# Side-chain swaps in a nanobody against a JAB domain-containing protein

The target is a JAB domain-containing protein from Bdellovibrionales: MSTAVCLSNSQLSFKYFQKYIKNDVEEVWVVALNSHKNPLKTQCIFKGTVDCCILHPRDIFRFAYKENASGIIIAHNHPSQYPQPSKEDVLITKKLKKASYFLNLPLIDHIIISATTYFSFADNGWPKNYSSSSSIKIGL

The starting nanobody, numbered sequentially rather than by an antibody scheme: EVKLVESGGGLVQPGGSLRLSCAASGSSSLLYVMGWYRQTPGKQRDLVADIDASGSTNYGDSVKGRFTISRDNTKNTVYLQMNSLKPEDTAVYYCYGEDLLDRRYWGQGTQVTVSS

Every structure, gain, loss and tie described here is a computed estimate, not a measurement.

## D50S

D50S brings a large predicted loss against the starting design, our first reference. In the binder's CDR2, D50 forms a salt bridge with target K128. Serine is shorter and uncharged, and the mutant cannot be placed reliably, suggesting that this charge pair anchors the interface.

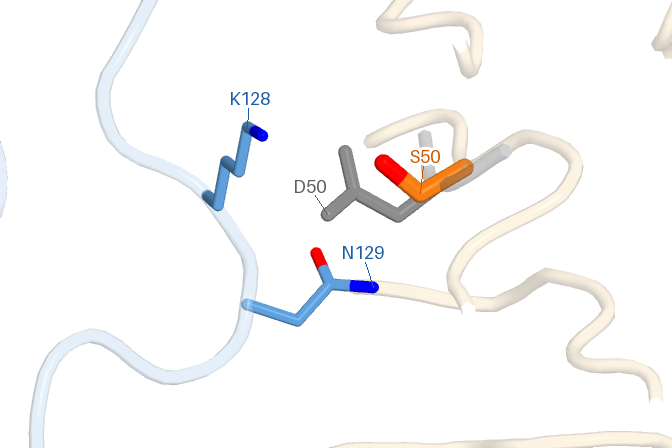
D50S beside target K128 and N129, with the old side chain gray, the new one orange and target residues blue. In every panel, a dashed line is a polar contact in that particular model; only those that persist from model to model count as bonds in the text.

## S54Y

S54Y ranks far worse. The small CDR2 serine hydrogen-bonds to target K97, whereas the tyrosine mutant has no dependable pose. Tyrosine keeps a hydroxyl, but its bulky ring probably holds it too far out.

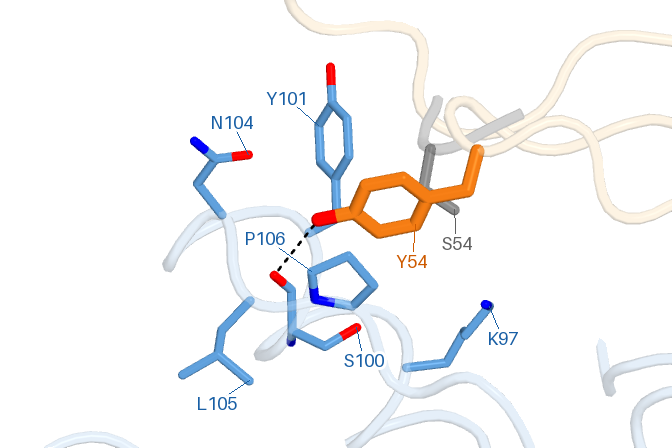
S54Y near target K97, S100 and Y101.

## Y32Q+R104F

With Y32Q+R104F, predicted affinity decreases sharply. Y32 in CDR1 lies against target K98 and Y101 and hydrogen-bonds to the K97 backbone, while R104 in CDR3 touches target N129. The mutant's placement is uncertain, and either swap could be responsible.

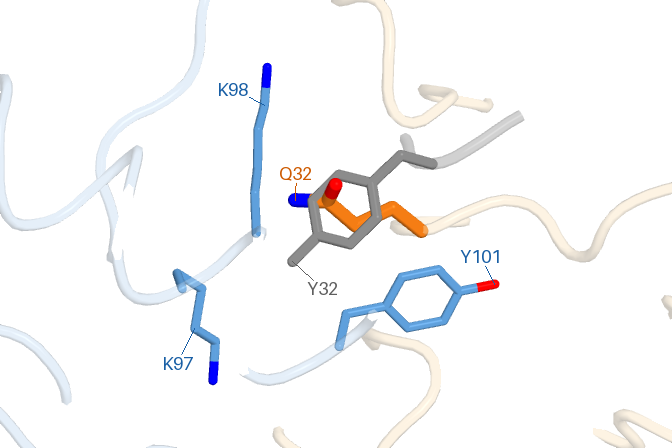
Y32Q with target K97, K98 and Y101.

## R104Y

R104Y comes out about level in the prediction, so the reference stays. Tyrosine only grazes target N129 and Y130. Binder E98 gains a salt bridge to target K98 but loses its hydrogen bond to the Y130 backbone. Since position 104 tolerates a ring, Y32Q becomes the likelier cause of the previous loss.

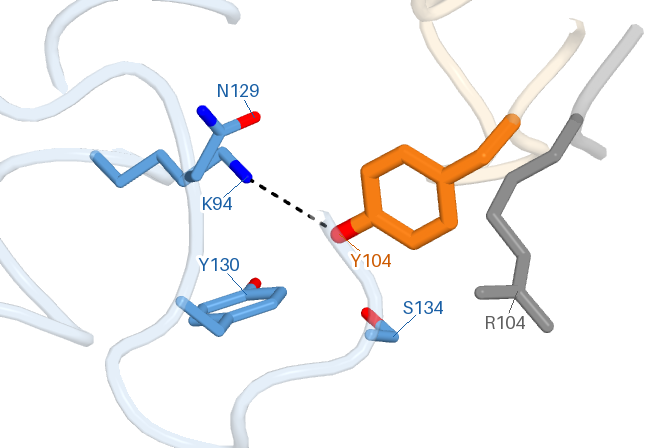
R104Y near target N129 and Y130.

## S54R+Y96I

S54R+Y96I falls far behind in the prediction. A long, positive side chain replaces the serine bonded to target K97, and CDR3 loses a ring that rests against target Y130. Charge repulsion and poorer packing are both plausible, though no reliable pose confirms either.

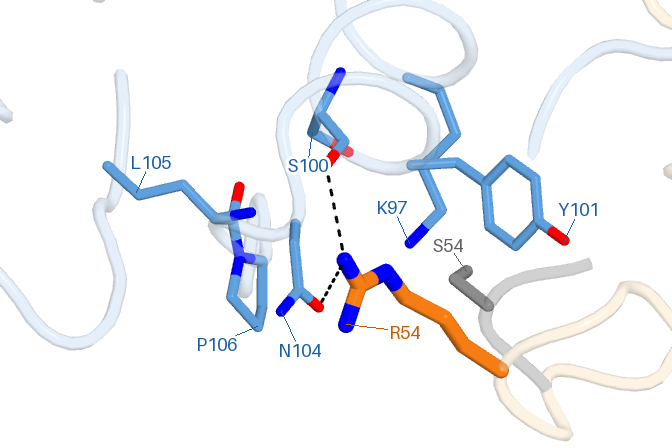
S54R near target K97, S100 and Y101.

## Y32F+E98F

A large predicted loss follows Y32F+E98F, leaving the pose unresolved. Binder position 32 loses only its hydroxyl. In CDR3, a hydrophobic ring replaces E98, which contacts target K128 and hydrogen-bonds to the backbone of N129 and Y130. That is the more drastic chemical change, but its effect is not isolated.

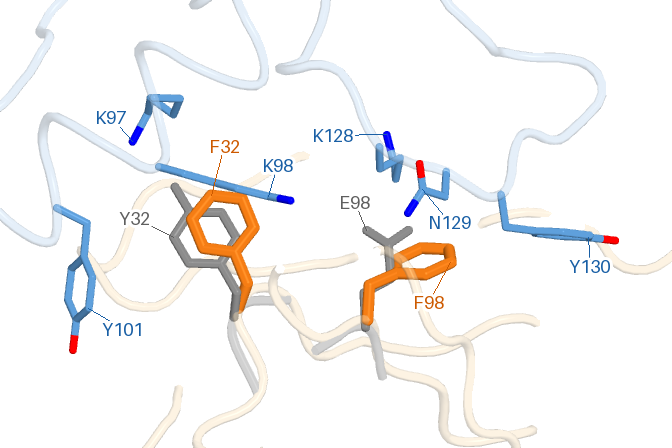
Y32F+E98F laid onto the reference pose, with target K97, K98, Y101 and K128 to Y130.

## A53G+S54N

A53G+S54N ranks worse than the reference. Glycine removes the CDR2 methyl group that touches target Y101 and may loosen the loop, while asparagine changes the reach of the group bonding to target K97. The new contacts are too uncertain to separate these effects.

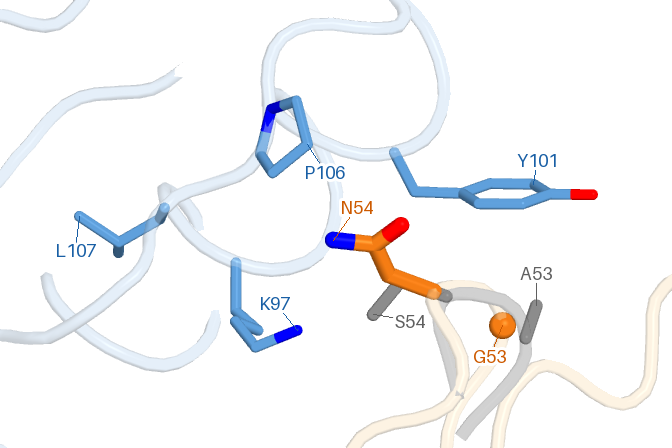
A53G+S54N overlaid on the reference pose near target K97 and Y101.

## L30I+S54T

L30I+S54T gives a predicted gain and becomes the reference. Threonine keeps the hydrogen bond to target K97 and, with its extra methyl group, also contacts Y101. In CDR1, I30 only brushes that ring, where leucine rested against it.

Elsewhere, binder E98 trades its bonds to the target's N129 and Y130 backbone for a salt bridge with K98, and binder L100 eases off target F102. The added packing at 54 may explain the gain, but neither swap is tested alone.

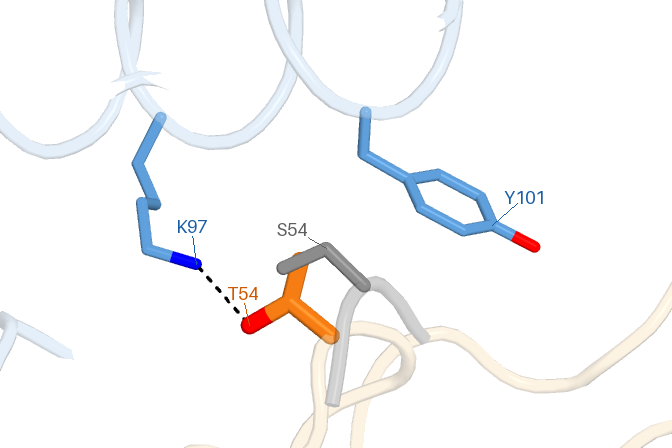
S54T with target K97 and Y101.

## L100K+D102E

Predicted affinity decreases steeply with L100K+D102E, both in CDR3. L100 sits loosely by target K98, Y101 and F102, while D102 forms a salt bridge with target K98 and a hydrogen bond with N129. No convincing pose emerges. Lysine may repel K98, and the longer glutamate may fit poorly despite keeping the charge.

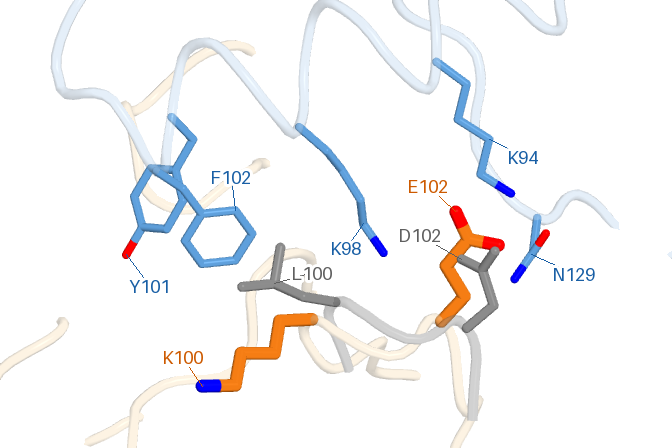
L100K+D102E among target K94, K98, Y101, F102 and N129.

## D102R

D102R also ranks far worse, with no trustworthy placement. Reversing this binder charge removes the partner of target K98 and probably adds repulsion, which argues that the acid matters here.

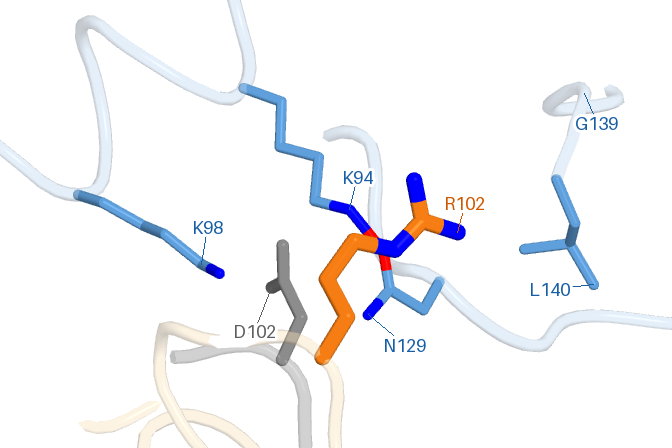
D102R laid onto the reference pose near target K94, K98 and N129.

## Y32W

Y32W comes out ahead in the prediction and is carried forward. Tyrosine contacts target K98 and Y101, and tryptophan reaches K97 as well. Its broader ring plausibly covers more of the lysines' hydrocarbon stems.

The pose also shifts, so the benefit may be spread out. Binder S56, E98 and L100 gain hydrogen bonds to target K97, N129 and K98, respectively. Binder D52 loses contact with target K128, and E98 gives up its salt bridge.

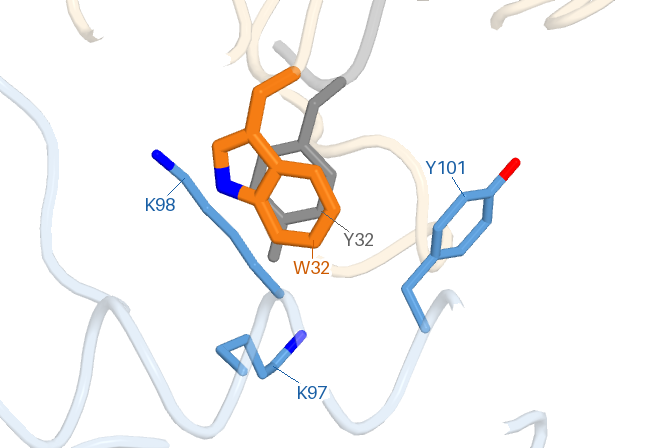
Y32W with target K97, K98 and Y101.

## V33L

Predicted affinity increases with V33L, which joins the reference. This CDR1 valine scarcely reaches target K128, but leucine, one carbon longer, settles against it and probably fills a gap. Binder D50 packs less against K128 while keeping its salt bridge, and binder R104 gains a hydrogen bond to the target's N129 backbone.

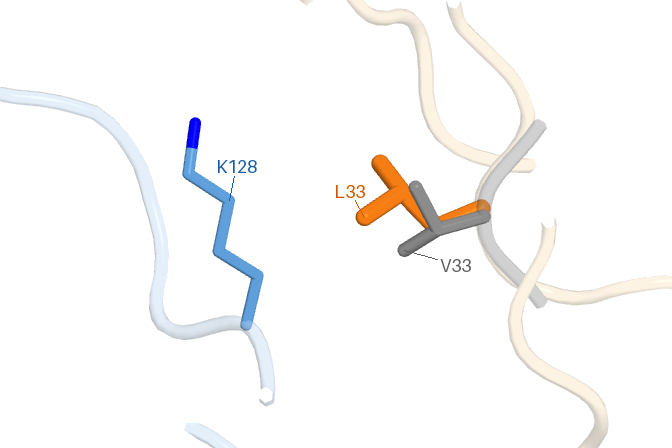
V33L beside target K128.

## L33F+D52S

For L33F+D52S, the predicted loss is large. Phenylalanine may be too bulky where leucine meets target K128, and serine removes the CDR2 salt bridge from D52 to target K97. The mutant cannot be positioned with confidence, and either swap or both could be the cause.

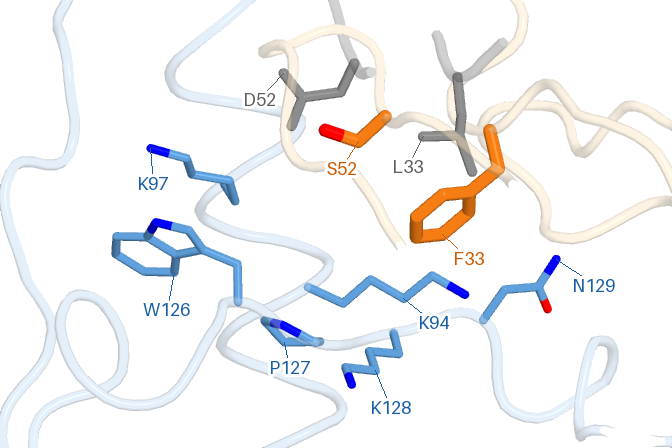
L33F+D52S near target K97, W126 and K128.

## I30Y+E98Y

I30Y+E98Y lands far behind in the prediction, its pose uncertain. Binder I30 only skims target Y101, whereas binder E98 contacts target K128 and hydrogen-bonds to N129. As with E98F, a ring may disrupt these polar contacts, though a second swap again clouds the reading.

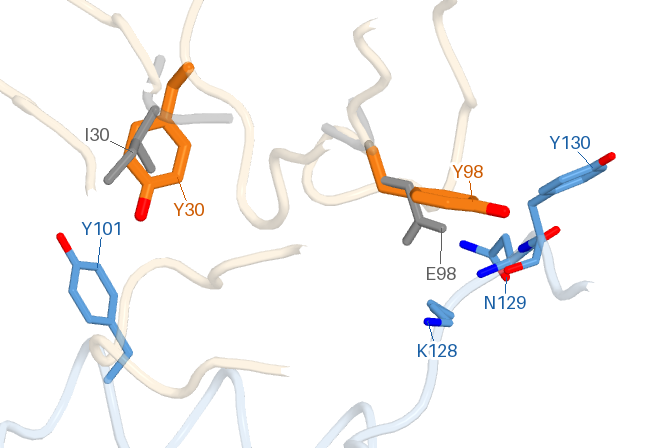
I30Y+E98Y overlaid on the reference pose, with target Y101 and K128 to Y130.

## L100P

L100P ranks worse and is not kept. The binder's backbone still hydrogen-bonds to target K98, but proline loses leucine's contact with target F102. The salt bridge from binder D52 to target K97 also disappears, so the cost may extend beyond CDR3.

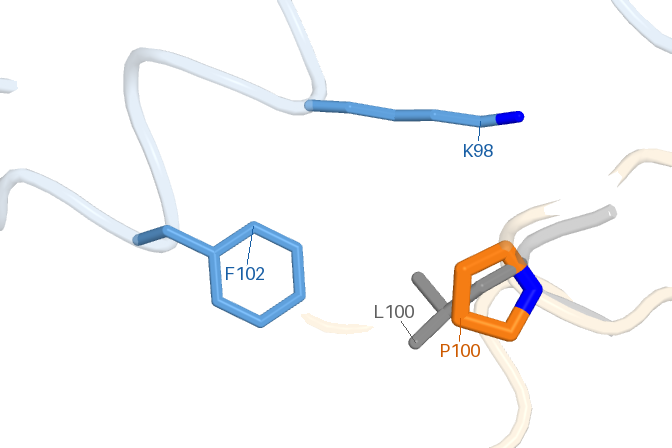
L100P beside target K98 and F102.

## What the predictions favor

The best design carries L30I+Y32W+V33L+S54T, ranks far better than the start and has a confidently predicted interface.

Its sequence is: EVKLVESGGGLVQPGGSLRLSCAASGSSSILWLMGWYRQTPGKQRDLVADIDATGSTNYGDSVKGRFTISRDNTKNTVYLQMNSLKPEDTAVYYCYGEDLLDRRYWGQGTQVTVSS

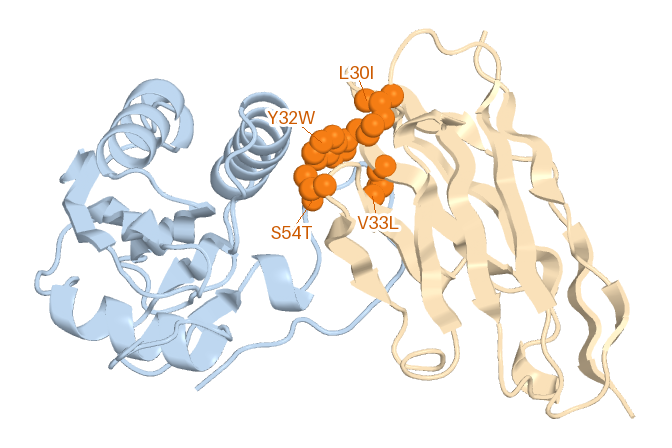
The final complex, with the target pale blue, the binder pale orange and the swapped side chains as orange spheres.

This site is rich in lysines, and the predictions favor meeting them with acids: binder D50 at target K128, D52 at K97, and D102 at K94 and K98. Single swaps support D50 and D102 most directly. Binder E98 adds hydrogen bonds to target N129.

Around these charges, the models prefer modest increases in size. The binder does best with a broad aromatic at 32 against target K97, K98 and Y101, leucine at 33 against K128, and a small hydroxyl-bearing residue at 54 beside K97. Binder L100 covers target F102, while binder Y37, Y96 and W106 gather around target Y130.

The predictions disfavor removing or reversing the anchoring charges, tyrosine at 54 and proline at 100. Rings at 33 or 98 and positive charges at 54 or 100 also look unfavorable, although that evidence comes only from paired swaps.